# Varying an antibody interface against a GNAT acetyltransferase

The target is a GNAT family acetyltransferase from Bacillota, possibly one domain of a larger protein. The site centres on its N-terminal segment, together with a nearby strand and a helix from later in the chain.

Target sequence: MISPEIIHVNYIKKEAQTGSYCGMRYRLSKGKNEEGDCMDVTIWPEPFCFVKTPAEQKTTKQFSLTQEGCLEAVAWLNEQHKKGSYR

The binder is an antibody Fv that starts as: VH: QVQLQQSGPRLVRPSQTLSLTCAISGDSVGAAYTFWSWIRQSPSRGLEWLGRTYLFRKWINDYAVSVKSRITVNPDTSRNQFTLQLNSVTPEDTALYYCARMRVGDSDEVIRALDYWGQGTLVTVSS VL: QSALTQPASVSGSPGQSITISCTGTSSDIGSGNYVNWYQQHPDKAPKVLLYETSKRPSGVSSRFSGSKSGNTASLTISGLQAEDQADYHCSSGASNPDLVFGGGTKLTVL

Computed backbone of the complex, before any changes:
Amino acid sequence: MISPEIIHVNYIKKEAQTGSYCGMRYRLSKGKNEEGDCMDVTIWPEPFCFVKTPAEQKTTKQFSLTQEGCLEAVAWLNEQHKKGSYR
Amino acid sequence: QVQLQQSGPRLVRPSQTLSLTCAISGDSVGAAYTFWSWIRQSPSRGLEWLGRTYLFRKWINDYAVSVKSRITVNPDTSRNQFTLQLNSVTPEDTALYYCARMRVGDSDEVIRALDYWGQGTLVTVSS
Amino acid sequence: QSALTQPASVSGSPGQSITISCTGTSSDIGSGNYVNWYQQHPDKAPKVLLYETSKRPSGVSSRFSGSKSGNTASLTISGLQAEDQADYHCSSGASNPDLVFGGGTKLTVL
Repeated sequence: MISPEIIHVNYIKKEAQTGSYCGMRYRLSKGKNEEGDCMDVTIWPEPFCFVKTPAEQKTTKQFSLTQEGCLEAVAWLNEQHKKGSYR
Repeated sequence: QVQLQQSGPRLVRPSQTLSLTCAISGDSVGAAYTFWSWIRQSPSRGLEWLGRTYLFRKWINDYAVSVKSRITVNPDTSRNQFTLQLNSVTPEDTALYYCARMRVGDSDEVIRALDYWGQGTLVTVSS
Repeated sequence: QSALTQPASVSGSPGQSITISCTGTSSDIGSGNYVNWYQQHPDKAPKVLLYETSKRPSGVSSRFSGSKSGNTASLTISGLQAEDQADYHCSSGASNPDLVFGGGTKLTVL
């Protein structure tokens, strides 16, 4: 399972966090929407990094750029891994 | 202000279940953005994180891979405490056991680390 | 699961500066992850010394500083004092799902 300690709201405000878990890669980054700053969470299958992975293999969901948003993102990442075709 | 008081037996026989309790004062086990953990320490293995419990919409548990099949951590809001149960113990489980708190959050005042620890309970597993 | 590597022991004389290293992988300590440091005196529980790699809690002397470069975090103690004699542990929450600790470093003040 992906740990809630790995997602640091204060880190993401400065630069993206990337990681992987059992065949699923993920990137958390500062994004924007109509209401201002948010957190973009993108997943894709291994083996390539974010830049080299085709857009059609990526799924992105937005969360609030807060600790609550980080905990929601962890729950979503684990649900996506569970129901996806990862290892 | 915040205090974690541990209790439980100090001697456990192999194959039995190790059970420890961590009673909380000055905070709530159900507090938002707060992780309640069990950690153990031995001379040969150092500090090992065992697992945590926390409340986010529902109670969530995360357990270390090495003990995942044998461990349960339970919160108890009515007694303001959380417990460790470790099944099927062996002498390899002999250690000094700690409970500890970690807060997470947006505030500059939050120390994202294990900031309050219990006093420790030395548990010996032997026949 | 990944272990963070620390030297088993370090020694120094009063007034000197010493550095304790904590080395992991890019997934443990790399650019996306914070490292915490704990000080532990004999027969006592660990206490937070540094968090988020370099931040000091209130009450921790500015003699303690932290940094990270590549896969290595460093704790530096300047102006070494007798009461600094203790065990020092690094940790990372990046080893999904595990919070991992280093093996610990015994600091001896000569």

Binder residues carry H: for the heavy chain or L: for the light chain, and target residues have no prefix. Numbering is sequential along each chain rather than by an antibody scheme. Every structure and effect on binding here is computed, not measured. Each design is built on and compared with the baseline, the best design so far.

## The loops around P4, E5 and H8

The first design is H:F35→L/H:V104→I. In CDR-H1, H:F35 rests against P4 and E5, while H:V104 in CDR-H3 touches Q67. After these changes, the binder is predicted to gain affinity, and both enter the baseline.

Both new side chains meet P4, whose nonpolar ring suits aliphatic partners. H:R52 stops packing against P4 and E5, but hydrogen bonds form from H:R112 to the E5 backbone, L:E52 to H8 and L:N96 to the S20 backbone. A better fit around the proline may explain the gain, though neither change can claim it alone.

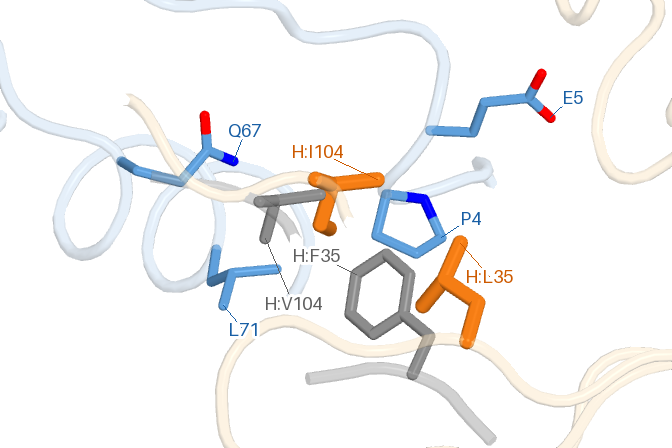
H:F35→L/H:V104→I beside P4, E5, Q67 and L71, with old side chains gray, new ones orange and target residues blue. Dashes in these pictures mark polar contacts in a single prediction; only those that persist from model to model count as bonds in the text.

Next comes H:D106→P/H:R112→N/L:G32→F. H:D106 touches Q67. H:R112 lies against H8 and hydrogen-bonds to Q67 and the backbones of E5 and I7, while the L:G32 backbone bonds to Y11 and Q17. This variant's affinity is estimated to be far lower than the baseline's. No reliable pose emerges, so the cause is uncertain: asparagine lacks arginine's reach, and adding proline or removing glycine restricts a loop's shape.

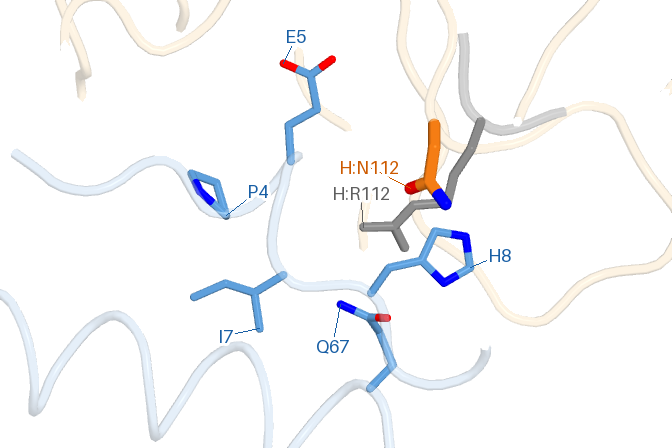
H:R112→N, overlaid on the baseline pose near E5, I7, H8 and Q67.

H:R112→Y alters only the arginine that links E5, I7, H8 and Q67. The variant is modelled as a much worse binder than the baseline, and its placement on the target is uncertain. A long, rigid phenol probably cannot follow the flexible arginine's path to the target backbone.

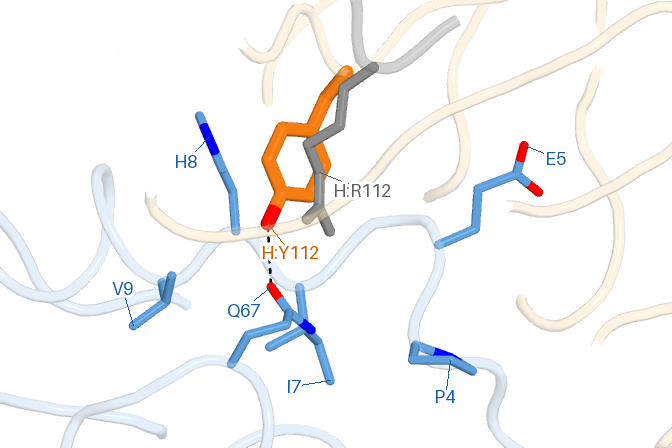
H:R112→Y among P4, E5, I7, H8, V9 and Q67.

H:Y54→F/L:D28→Y removes the hydroxyl from a ring that touches P4 and replaces a CDR-L1 aspartate with no consistent target contact. A large loss in affinity is expected to follow. Without a dependable pose, the missing hydroxyl and a disturbed light-chain loop both remain possible causes.

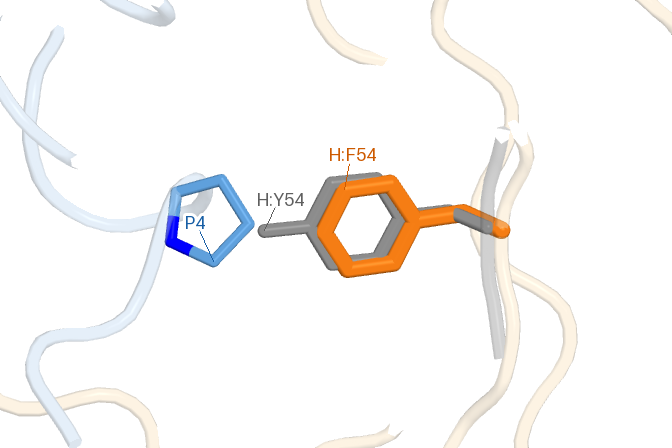
H:Y54→F beside P4, overlaid on the baseline pose.

H:R52→N/L:Y34→V/L:N96→H spans three loops. H:R52 forms a salt bridge with E5 and a hydrogen bond with S3, and L:Y34 leans on H8 and Y11. L:N96 touches I2 and Y21 and hydrogen-bonds to Y26 and the S3 and S20 backbones. Estimated affinity falls far below the baseline's, and the complex cannot be modelled with confidence. Losing a countercharge for E5 is a plausible cost, but the changes cannot be separated.

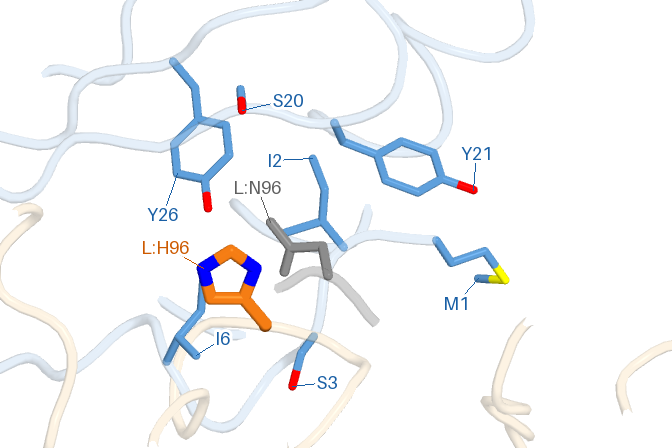
L:N96→H, overlaid on the baseline pose near I2, S3, S20, Y21 and Y26.

In H:I104→L/H:R112→H/L:G93→A, the outgoing isoleucine touches P4, the arginine holds E5, I7, H8 and Q67, and the CDR-L3 glycine only grazes S3, E5 and I6. This variant is predicted to be a better binder and becomes the baseline.

H:L104 spans P4 and Q67. H:H112 keeps the hydrogen bond to the E5 backbone and nestles against E5 and H8, while the L:A93 methyl meets E5 and I6. Nearby, the H:G105 backbone bonds to Q67, and H:D106 leaves Q67 to touch V9 and form a salt bridge with K13. The bond from L:E52 to H8 disappears. Together, the changes seem to seat the N-terminal segment more snugly, and they show that arginine is replaceable at H:112.

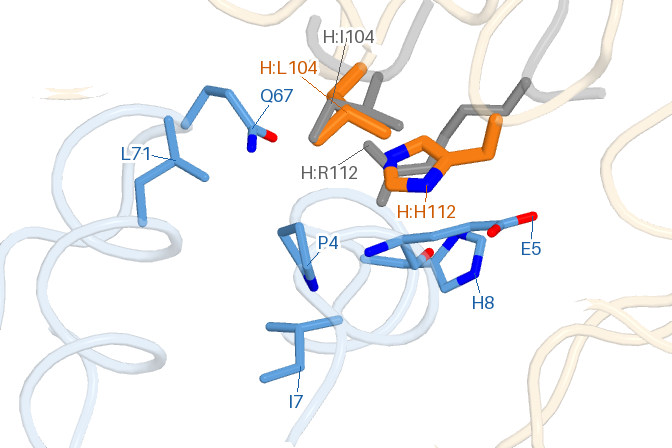
H:I104→L/H:R112→H with P4, E5, I7, H8 and Q67.

## The heavy chain along the Q67–E72 helix

H:Y33→L/H:Y54→V/H:D106→G shrinks three side chains. H:Y33 covers Q67, E68 and L71, H:Y54 meets P4, and H:D106 engages V9 and K13. After these changes, the binder shows a large predicted loss in affinity.

It also docks differently: H:L33 touches A75, H:V54 brushes L71, and H:G106 has no lasting contact. The two rings and the salt bridge may collectively have helped fix the binder's orientation.

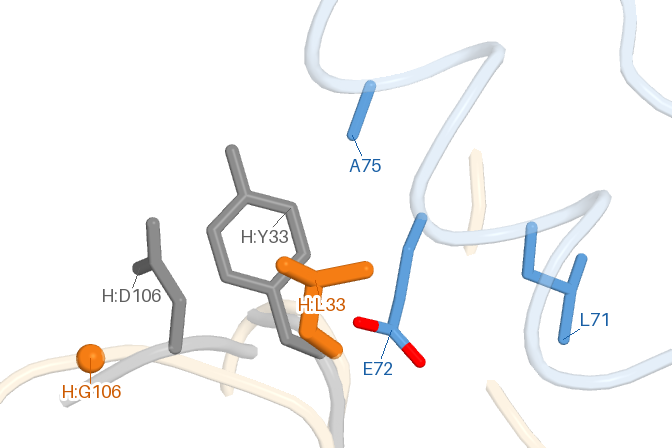
H:Y33→L/H:D106→G near L71, E72 and A75, with the baseline binder overlaid on the variant's pose.

H:F56→I/L:P97→V replaces a CDR-H2 ring lying on L71 and E72, along with a CDR-L3 proline that skims M1 and S3. Affinity is estimated to be much lower than the baseline's, with no trustworthy pose to inspect. Isoleucine may cover the helix less well than a flat ring does, or CDR-L3 may need proline's stiffness.

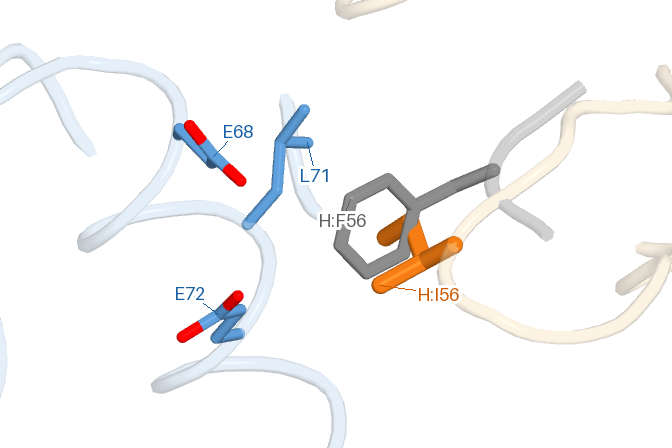
H:F56→I facing E68, L71 and E72.

## The residues surrounding E5

L:L99→T changes a CDR-L3 leucine that makes only glancing contact with E5. The variant is modelled as a better binder, and the threonine is carried forward.

L:T99 hydrogen-bonds to E5, and L:N33 now touches I6. Hydrogen bonds are lost from L:G32 to Y11 and Q17 and from L:N96 to Y26. Giving the glutamate a hydroxyl partner in place of a greasy neighbour apparently outweighs those losses.

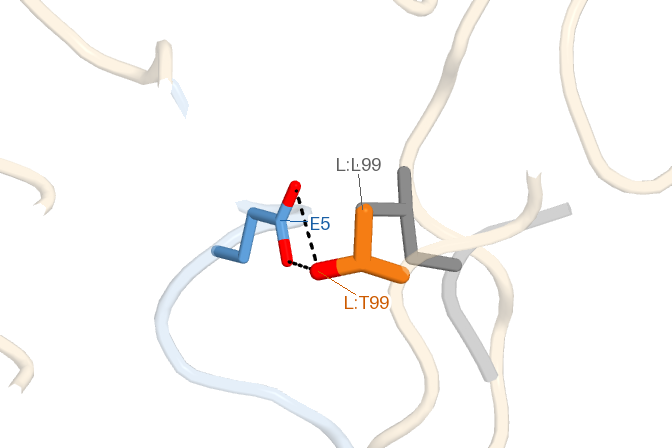
L:L99→T beside E5.

H:L35→Y puts an aromatic ring where leucine touches P4. With this change, the binder is expected to lose a great deal of affinity.

The tyrosine contacts both P4 and E5, as the starting phenylalanine did, and H:F56 loses a contact it has with E68 in the current baseline. A ring at H:35 may crowd the interface, so touching more of the target need not mean fitting it better.

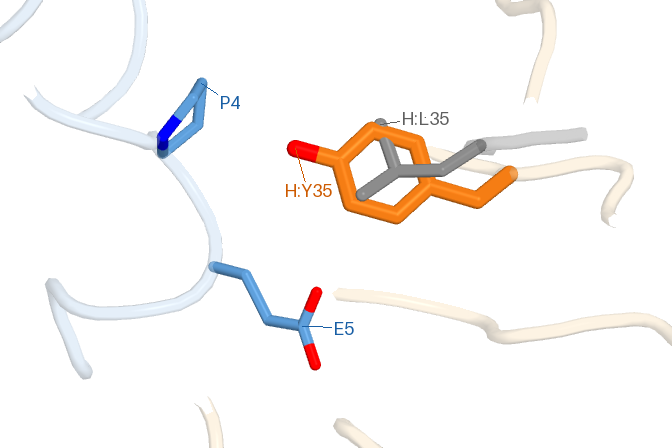
H:L35→Y next to P4 and E5.

H:F56→K/H:M102→R introduces positive charges where phenylalanine lies across E68, L71 and E72 and methionine rests on E5. Computed affinity is far lower than the baseline's, and the binder finds no convincing placement. Although both positions face glutamates, charge attraction probably fails to repay the lost nonpolar packing and the cost of stripping water from charged groups.

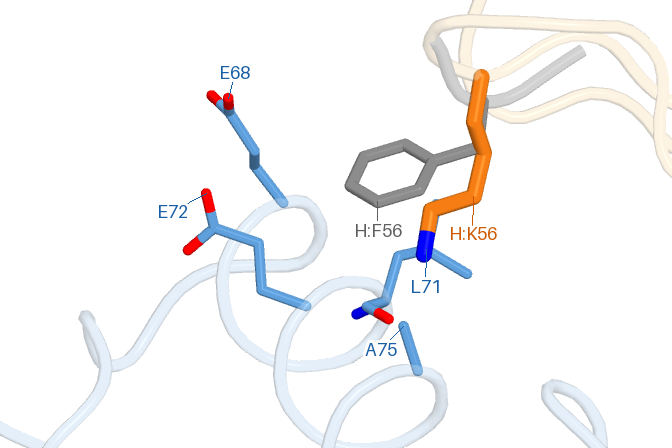
H:F56→K, overlaid on the baseline pose near E68, L71, E72 and A75.

L:P97→G/L:T99→E replaces the proline bordering M1 and S3 and the threonine bonded to E5. This variant is predicted to be a worse binder than the baseline.

L:G97 and L:N96 form backbone hydrogen bonds with M1, but L:E99 brings a negative charge close to E5, and L:N33 leaves I6. Trading a hydrogen bond for repulsion is the likeliest cost, though a looser loop could contribute.

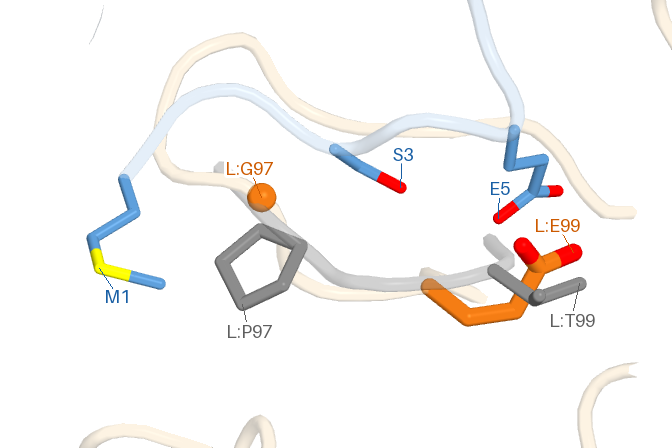
L:P97→G/L:T99→E with M1, S3 and E5.

## CDR-H2 and the light-chain loops at the N-terminus

H:Y54→V, seen earlier in combination, now replaces the tyrosine on P4 by itself. The modelled result is a large loss in affinity.

Valine makes no stable target contact. H:L35 also parts from P4, H:H112 stops packing against E5, and L:N33 exchanges its I6 contact for a hydrogen bond to Q17. Valine appears too short to reach the proline, and the neighbouring contacts may depend on that support.

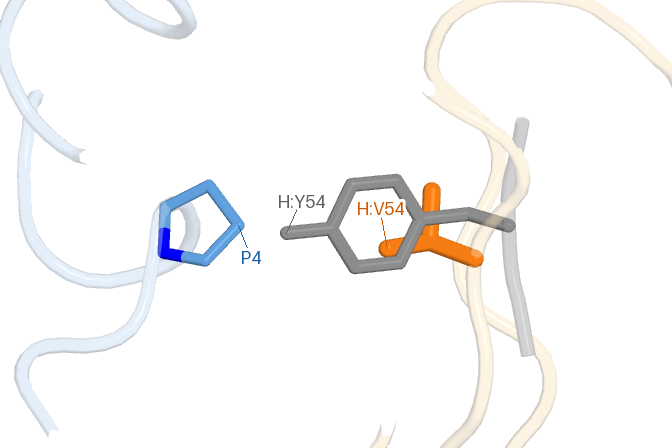
H:Y54→V near P4.

L:S31→G/L:P97→M alters a serine that lightly touches T18 and the proline at the edge of M1 and S3. Its affinity is estimated to be lower than the baseline's.

L:G31 still grazes T18, and L:M97 only brushes S3. H:R52 gains contact with P4 while L:N33 loses I6. These small shifts do not clearly explain the result.

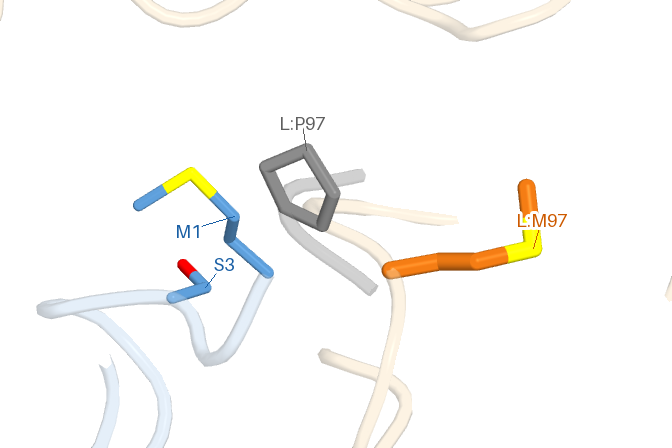
L:P97→M beside M1 and S3.

L:A93→Y enlarges the alanine tucked against E5 and I6. The variant is predicted to be a far worse binder than the baseline.

Tyrosine touches the same residues, H:L104 gains E5 and L:P97 gains M1, while L:N33 loses I6. The contacts alone do not account for so large a drop, but a space that suits a methyl group is probably strained by a ring.

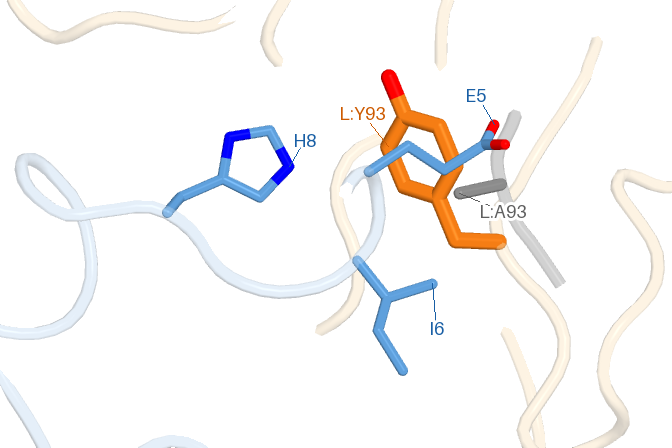
L:A93→Y with E5, I6 and H8.

H:Y54→D exchanges the ring on P4 for a short acidic side chain. After this change, predicted affinity drops steeply, and no pose is well supported. A carboxylate offers proline little nonpolar surface. Read alongside the valine result, this suggests that P4 needs a broad aromatic face here.

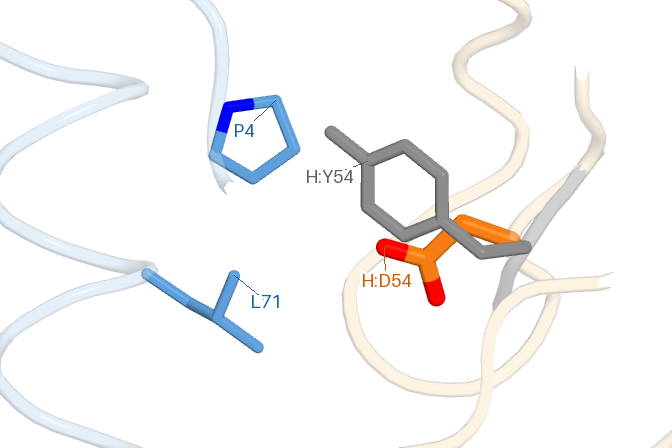
H:Y54→D, overlaid on the baseline pose near P4 and L71.

L:A93→D/L:A94→L changes the alanine on E5 and I6 and its neighbour, which just reaches S3 and I6. This variant's affinity is computed to be far below the baseline's.

L:D93 keeps both contacts but places its charge beside E5, and L:L94 finds no steady partner. H:L104 gains E5, and L:N33 again loses I6. Repulsion from E5 is a likely cause, as with L:E99, although the leucine may share the blame.

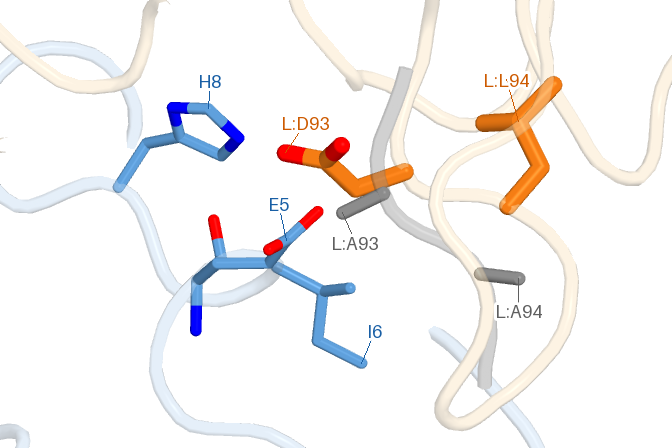
L:A93→D/L:A94→L near E5, I6 and H8.

## The whole interface

The best design overall is the baseline established by L:L99→T. It carries H:F35→L/H:V104→L/H:R112→H/L:G93→A/L:L99→T and is predicted to bind far better than the start.

Its sequence is: VH: QVQLQQSGPRLVRPSQTLSLTCAISGDSVGAAYTLWSWIRQSPSRGLEWLGRTYLFRKWINDYAVSVKSRITVNPDTSRNQFTLQLNSVTPEDTALYYCARMRLGDSDEVIHALDYWGQGTLVTVSS VL: QSALTQPASVSGSPGQSITISCTGTSSDIGSGNYVNWYQQHPDKAPKVLLYETSKRPSGVSSRFSGSKSGNTASLTISGLQAEDQADYHCSSAASNPDTVFGGGTKLTVL

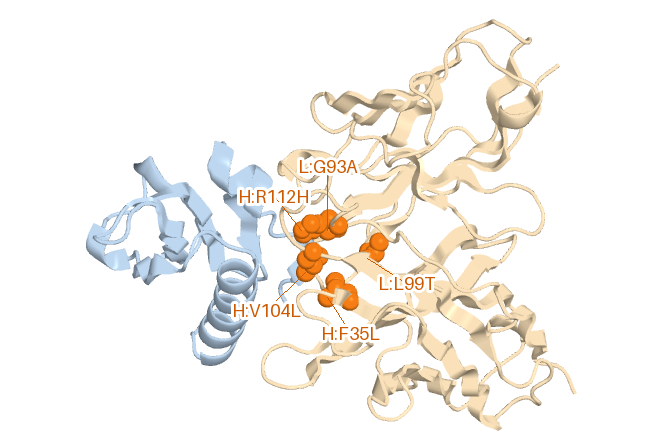
The final complex, with the target pale blue, the binder pale orange and side chains that differ from the start as orange spheres.

The predictions favor a close nonpolar fit around P4, with tyrosine at H:54 and leucines at H:35 and H:104. Around E5, they favor a salt bridge from H:R52, a small hydrogen-bond donor at L:99 and packing from H:M102 and L:A93, with H:H112 bonding to the backbone. Among the retained changes, only the threonine's benefit is isolated.

Farther out, the favored design lays the rings of H:Y33 and H:F56 along the Q67–E72 helix and that of L:Y34 against H8 and Y11. It pairs H:R57 with E72 and H:D106 with K13. The case for these residues rests on modelled contacts and, for most, on combined changes.

The predictions argue against large rings at H:35 and L:93, tyrosine at H:112, short side chains at H:54 and acids beside E5. They also discourage trading nonpolar packing for positive charge simply because a target glutamate lies nearby.